# Antibody substitutions against a Stachybotrys Ecp2 domain-containing protein

The target, an Ecp2 effector protein domain-containing protein from Stachybotrys: MRVSGLLAIVPLIAGVQSQGVGVGVKFEVSTNLEDCNAARPFVGWAGWYDDVDECNQLLDPVPNPRYGNAARATLVNPGWAVELFSELNCWGDSIYLDTPYACEATASGAVLHSWRLVRT

The starting antibody Fv, with each chain numbered sequentially: VH: QVQLQQSGPEVVKPGASVKMSCKASGYTFTSVDIHWVRQKPGQGLDWIGYIKPKDGYTDYDEKFKGKATLTSDTSTSTAYMELSSLRSEDTAVYYCARVDEGRRASGAWAYWGQGTLVTVSS VL: DIVMTQSPDSLAVSLGERVTMNCKSSQSLLRPHHGKNALAWYQQKPGQSPKLLIYWASTRDSGVPDRFSGSGSGTDFTLTISSVQAEDVAVYYCQQSWSKPTFGGGTKLEIK

This is the structural model for those sequences.
Amino acid sequence: MRVSGLLAIVPLIAGVQSQGVGVGVKFEVSTNLEDCNAARPFVGWAGWYDDVDECNQLLDPVPNPRYGNAARATLVNPGWAVELFSELNCWGDSIYLDTPYACEATASGAVLHSWRLVRT
Amino acid sequence: QVQLQQSGPEVVKPGASVKMSCKASGYTFTSVDIHWVRQKPGQGLDWIGYIKPKDGYTDYDEKFKGKATLTSDTSTSTAYMELSSLRSEDTAVYYCARVDEGRRASGAWAYWGQGTLVTVSS
Amino acid sequence: DIVMTQSPDSLAVSLGERVTMNCKSSQSLLRPHHGKNALAWYQQKPGQSPKLLIYWASTRDSGVPDRFSGSGSGTDFTLTISSVQAEDVAVYYCQQSWSKPTFGGGTKLEIK
């Protein structure tokens, strides 16, 4: 059984390792665009092929959750992208990650709350 | 065939609670979320909330927080909605619905239950 | 919340006539990366649950007759029935899924 999200921190070598087979995009979330551009994320995830279009709520540790409005992909397999949303449930304003190491932030500064893997 | 079979109509007094069911068949129950919708007599449709049977996560429209409670039982493939502190304005048909698994991103609900009529009568 | 406004509230037409009904959202429903609008149309016949007709603003659901078509983009959407049949007597609802789902007030279609 495959679960999108936290399992993404398992792969030691990006790309072709056994845990990376079937991964469309890996990405990281940062507090803001400045932190994203400075490579200071606070969490990372992987979207698996089998979970395409499945909505994932962004998890953050309690009791002091971190929130961010910026993200970048660290691995993008051709034909895949990740959408991240300002609301839970893959609702609201969104950003789109289809290029490795290109930071995106919500235009409004809205915090990201959910994400899904999509085909391009 | 995907089916959502809802429990039968309920007639209750003000202040009571009611728990209705939505039994799923023809698919893997944990793979798709169940949404709930209210339709008052002669009126349109209001989203109540949804449940993810996979992990029990729920979310509600603000006006239904404290009114509706969504649960599910994966062993029976059944989603439940409990409405509490019922009043006459809660008289309505209540539907469960889900997206088609192949087009989740559309957010469109291809499958609906037949509805459960709740009548709150003094 | 995104407000969905449908017009007209009701209309009555003769069998075989072309019918157009409108749905307007209080903000754009476009998902730029999909190139599609998060808008669905439902048909609700008297005494029945809603039935999905159109998703992504213009894609017919499986088994929906060709006489039903959806169009529009951004904030303005249209459902068209090219030749009304007796079984099309219903209320038609639009729904957005760009955010927390909200519905239009419905358009009631009757036969003269």

All structures and changes in binding described here are predictions, not measurements.

## Round 1

Light-chain H34Y and W98Y together are expected to enhance affinity, and the pair becomes the incumbent. In CDR-L1, His34 hydrogen-bonds to target Glu83 and Arg116; tyrosine drops Arg116 but both bonds to and packs against Glu83. In CDR-L3, Tyr98 keeps tryptophan's backbone hydrogen bond to target Gly92 and its packing on Gly92 and Asp93, while adding a hydrogen bond to Asp93.

Heavy-chain Lys52 also gains a salt bridge to target Glu54, and light-chain Ser99 a hydrogen bond to target Glu87. A ring bearing a hydroxyl plausibly suits both acidic sites, though neither substitution can be credited alone.

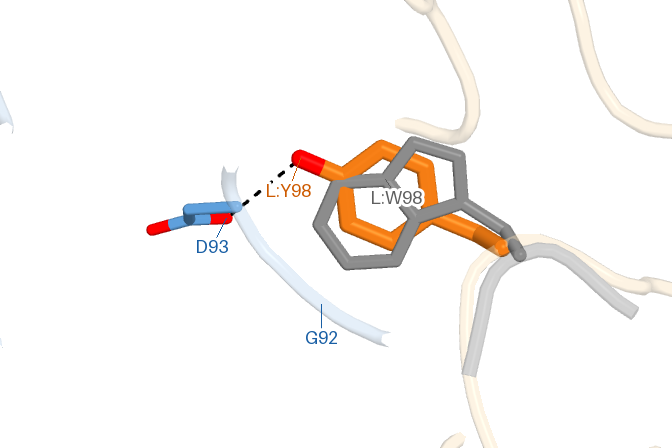
Light-chain W98Y beside target Gly92 and Asp93, with the old side chain gray, the new one orange and target residues blue. Only one of the repeated predictions is pictured each time, with dashes for its possible hydrogen bonds; the text counts only contacts that most of the models share.

## Round 2

With light-chain H33V and K100Y, predicted affinity decreases sharply. In the incumbent, His33 rests on target Tyr96 and Lys100 on target Trp91. The variant cannot be placed on the target with confidence, so there are no new contacts to explain the loss.

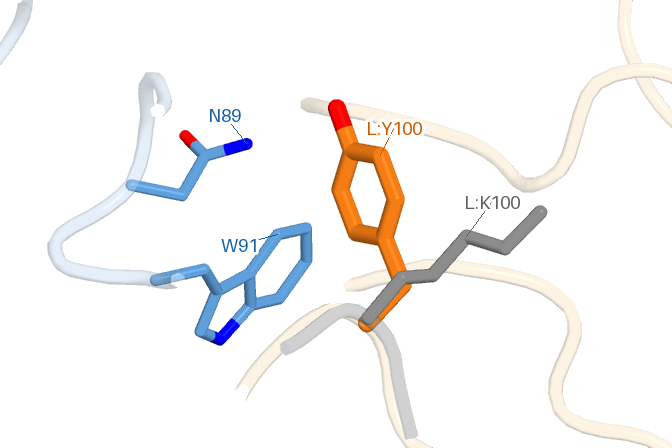
Light-chain K100Y near target Asn89 and Trp91, with the variant laid onto the earlier design's pose.

## Round 3

Heavy-chain Y50F, in CDR-H2, comes out ahead in the prediction and is carried forward. Removing the hydroxyl costs a hydrogen bond to target Asn89, but the ring still packs there and now contacts target Trp91 too. Nonpolar contact with the indole seems worth more here than that bond.

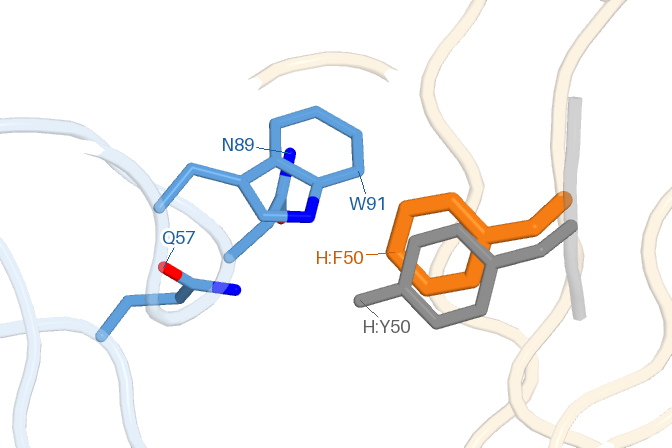
Heavy-chain Y50F with target Gln57, Asn89 and Trp91.

## Round 4

Heavy-chain R104S leaves predicted affinity essentially unchanged, and the incumbent stays. This CDR-H3 arginine packs against target Asp53, which serine only grazes, while heavy-chain Lys54 picks up packing on target Glu54. Either the arginine contributes little or the new contact compensates.

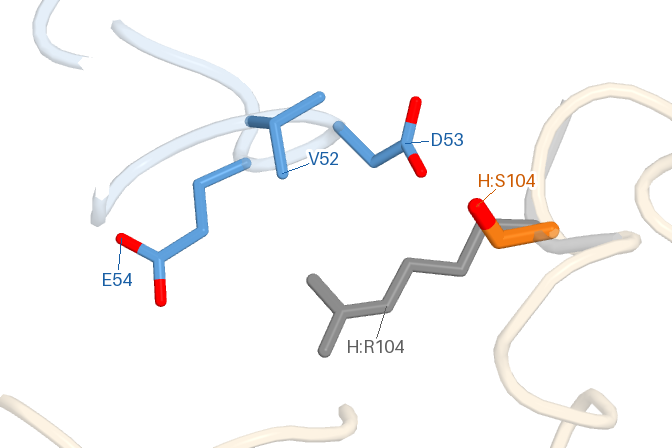
Heavy-chain R104S beside target Val52, Asp53 and Glu54.

## Round 5

Light-chain Y98S underperforms badly in silico. Serine retains the backbone bond to target Gly92 but loses the packing on Gly92 and Asp93 and the hydrogen bond to Asp93. Light-chain Arg31 also comes off target Phe85. This single substitution shows that the side chain matters, probably because a flat ring can lie close against a glycine-containing loop.

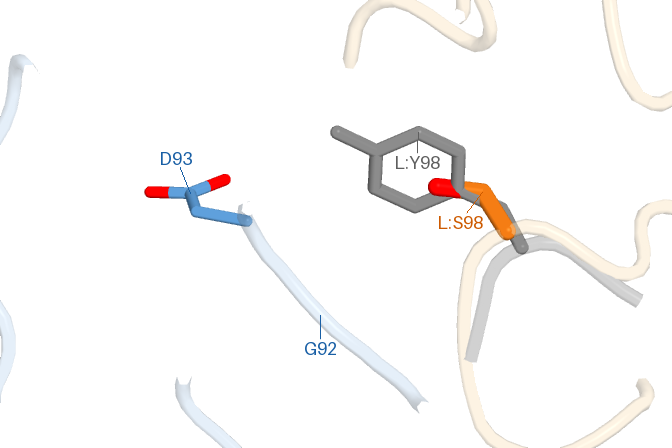
Light-chain Y98S next to target Gly92 and Asp93.

## Round 6

Light-chain Y34T with Y98M is expected to reduce affinity greatly. Threonine gives up tyrosine's bond and packing at target Glu83, apparently being too short. Methionine, though sizeable, keeps only the backbone bond to target Gly92.

Heavy-chain Phe50 loses target Trp91, and light-chain Ser99 trades target Glu87 for a backbone bond to Trp91. A new bond from heavy-chain Arg104 to the target Val52 backbone does not rescue the pair.

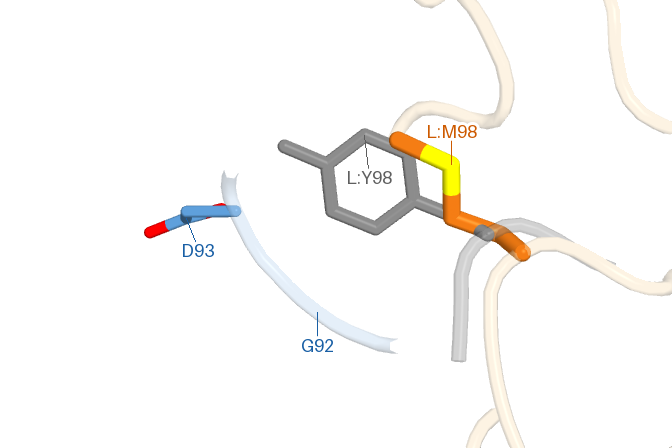
Light-chain Y98M with target Gly92 and Asp93.

## Round 7

Light-chain R31Y plus Y98N comes out far behind in the prediction. Arg31 packs on target Phe85 and hydrogen-bonds to the Gly92 backbone; tyrosine does neither and merely brushes target Arg116. Asn98 loses tyrosine's packing and bonds, including the backbone one. Light-chain Ser99 lets go of target Glu87, although heavy-chain Arg104 again reaches target Val52. Losing the hold on Gly92 from both positions likely explains much of the drop.

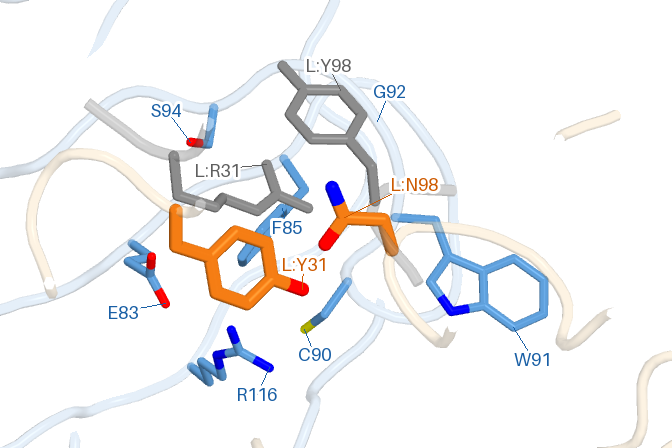
Light-chain R31Y and Y98N among target Glu83, Phe85, Trp91, Gly92 and Arg116.

## Round 8

Predicted affinity decreases steeply with light-chain Y98L and S99N. Leucine only skims target Cys90 to Gly92, so hydrophobicity alone seems a poor replacement for the ring. Asn99 exchanges serine's bond to target Glu87 for packing on Trp91.

Light-chain Arg31 abandons target Phe85 and Gly92 for a salt bridge to Glu83, and heavy-chain Phe50 loses target Trp91. Gains elsewhere, including light-chain His33 against target Glu83, do not offset the disruption.

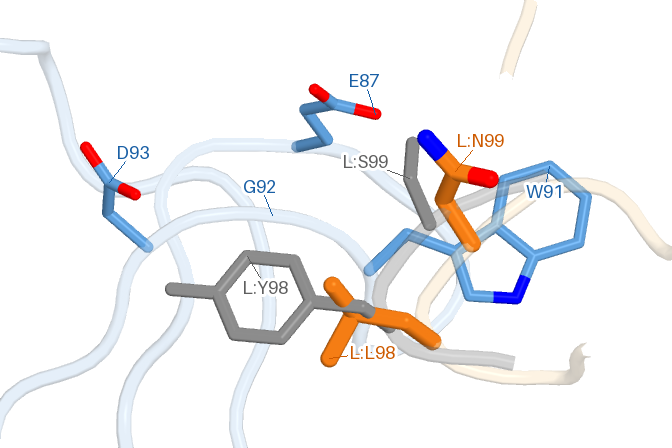
Light-chain Y98L and S99N beside target Glu87, Trp91, Gly92 and Asp93.

## Round 9

Light-chain P101F underperforms in silico. Both side chains pack on target Trp91, and light-chain His33 even gains contacts with target Tyr96 and Val118. However, heavy-chain Lys52 and Lys54 lose their salt bridges to target Glu54 and Asp51, respectively, and heavy-chain Tyr57 stops packing on target Gln57. Replacing compact, rigid proline may shift how the heavy chain sits.

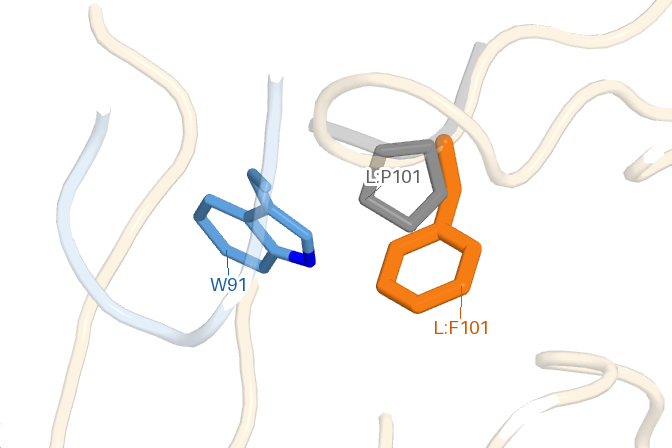
Light-chain P101F against target Trp91.

## Round 10

The light-chain pair Y34R and P101E is expected to reduce affinity. Arginine replaces tyrosine's Glu83 contacts with salt bridges to target Asp53 and Glu83 and packing on Val118, but brings its positive charge close to target Arg116. Glutamate largely loses proline's contact with target Trp91, though light-chain Ser99 gains a backbone bond there. Repulsion, lost packing or both could outweigh the salt bridges.

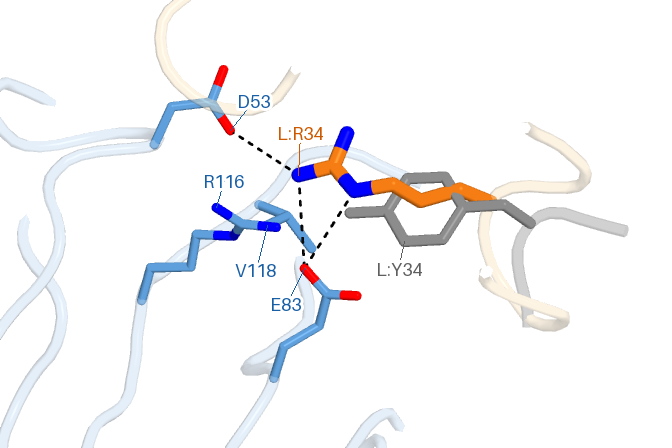
Light-chain Y34R among target Asp53, Glu83, Arg116 and Val118.

## Round 11

Heavy-chain F50L with light-chain S99F comes out behind in the prediction. Leucine preserves the packing on target Asn89 and Trp91. Phe99 lies against target Glu87 and Gly92 but cannot make serine's hydrogen bond to the carboxylate. Heavy-chain Lys52 and Tyr57 also lose their links to target Glu54 and Asn89, respectively. The missing polar contacts may be responsible, but the two substitutions cannot be separated.

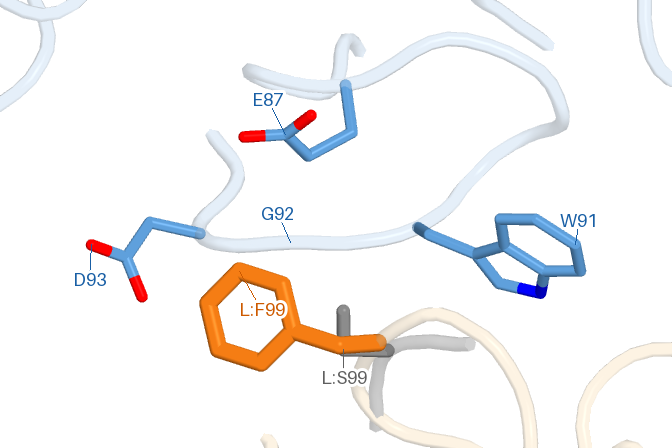
Light-chain S99F near target Glu87, Trp91, Gly92 and Asp93.

## Round 12

For heavy-chain Y57N, predicted affinity decreases. This CDR-H2 tyrosine packs on target Gln57 and hydrogen-bonds to Asn89, whereas asparagine scarcely reaches Gln57. Light-chain Tyr34 also loses its packing on target Glu83. Polarity without reach appears insufficient here.

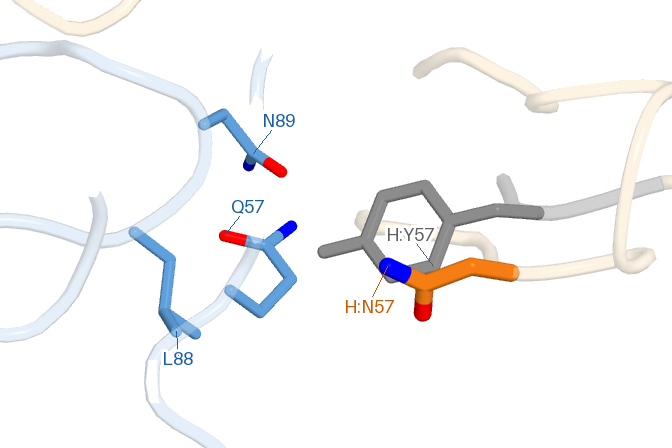
Heavy-chain Y57N with target Gln57, Leu88 and Asn89.

## Round 13

Heavy-chain Y57W and A105L together outperform the incumbent in silico and replace it. Tryptophan keeps both of tyrosine's roles, packing on target Gln57 and bonding to Asn89. In CDR-H3, alanine hardly contacts target Arg116, while leucine packs against target Asp53, Arg116 and Val118. Heavy-chain Lys52 loses its salt bridge to target Glu54. Leucine's added packing is a plausible source of the gain, but it is never tested alone.

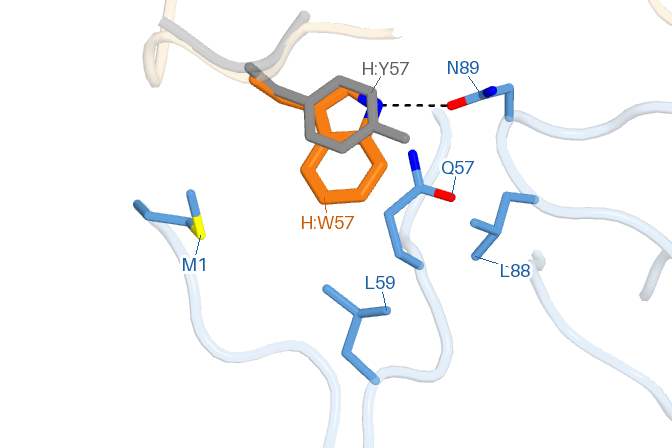
Heavy-chain Y57W near target Gln57, Leu59, Leu88 and Asn89.

## Round 14

Heavy-chain F50L combined with light-chain Y98A is expected to reduce affinity. Leu50 again holds target Asn89 and Trp91. Ala98 keeps just the backbone bond to target Gly92, losing the ring's packing and the Asp93 bond, and light-chain Arg31 releases target Phe85 and Gly92. The resemblance to Y98S points toward position 98, without clearing Leu50.

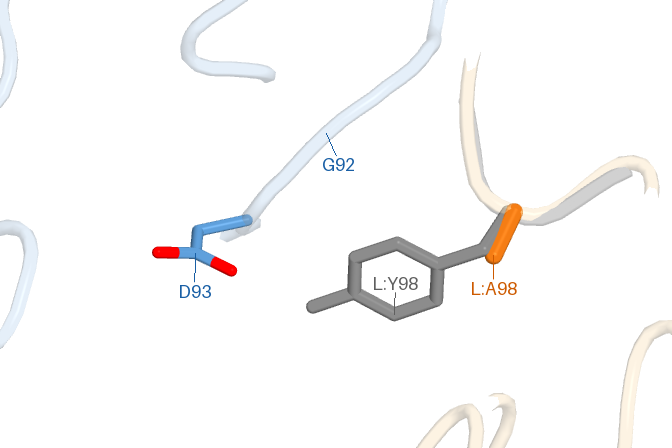
Light-chain Y98A beside target Gly92 and Asp93.

## Round 15

Heavy-chain D55W with light-chain H33F comes out about level in the prediction, so the incumbent stands. Position 55 stays peripheral, grazing target Glu54 instead of Met1 and Arg2. Phe33 extends histidine's contact with target Tyr96 to Ala81, Glu83, Val118 and Thr120.

The target's Glu54 swaps its salt bridge from heavy-chain Lys54 to Arg104. Light-chain Arg31 and Pro32 gain contacts, while heavy-chain Lys52 and Leu105 lose target Cys55 and Val118, respectively. These gains and losses may simply cancel.

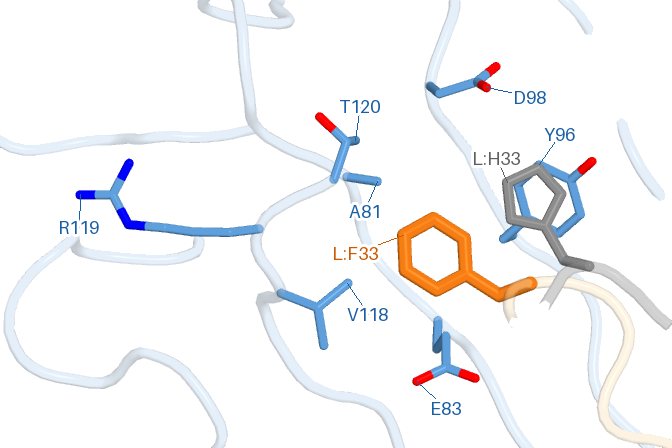
Light-chain H33F with target Ala81, Glu83, Tyr96, Val118 and Thr120.

## The best design and what the target wants

The overall best is the round 13 design, carrying heavy-chain Y50F, Y57W and A105L and light-chain H34Y and W98Y. It has a confidently modelled interface and comes out far ahead of the start in the prediction.

Its sequence: VH: QVQLQQSGPEVVKPGASVKMSCKASGYTFTSVDIHWVRQKPGQGLDWIGFIKPKDGWTDYDEKFKGKATLTSDTSTSTAYMELSSLRSEDTAVYYCARVDEGRRLSGAWAYWGQGTLVTVSS VL: DIVMTQSPDSLAVSLGERVTMNCKSSQSLLRPHYGKNALAWYQQKPGQSPKLLIYWASTRDSGVPDRFSGSGSGTDFTLTISSVQAEDVAVYYCQQSYSKPTFGGGTKLEIK

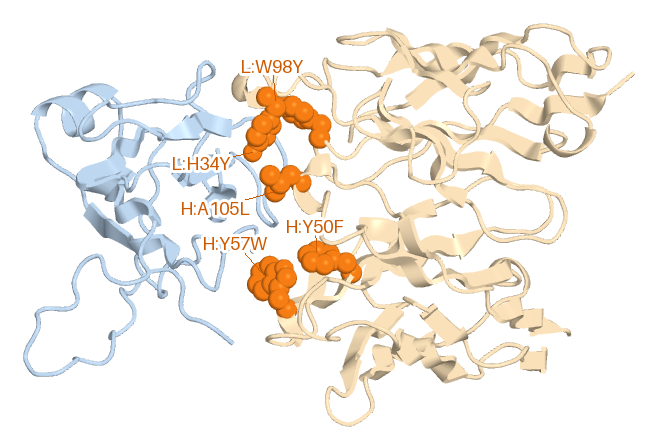
The final complex, with the target pale blue, the binder pale orange and side chains that differ from the start as orange spheres.

The predictions favor a close fit around the target loop from Glu87 to Asp93. That means tyrosine at light-chain 98, covering Gly92 and bonding to Asp93, supported by light-chain Arg31 and Ser99. Target Trp91 is best served by phenylalanine at heavy-chain 50 and proline at light-chain 101, alongside heavy-chain Trp47 and light-chain Lys100. Heavy-chain 57 suits a large aromatic that can hydrogen-bond to target Asn89.

On the neighboring strands, the favored designs put tyrosine at light-chain 34 against target Glu83 and leucine at heavy-chain 105 against target Arg116 and Val118, though both arrive in paired substitutions. Heavy-chain Lys54 complements the target's acidic Asp51 and Glu54, while heavy-chain 104 tolerates serine.

The predictions argue against non-aromatic residues at light-chain 98, a short side chain at heavy-chain 57 and replacing light-chain Pro101. More tentatively, they discourage positive charge beside target Arg116 and new contacts that come at the expense of the central loop.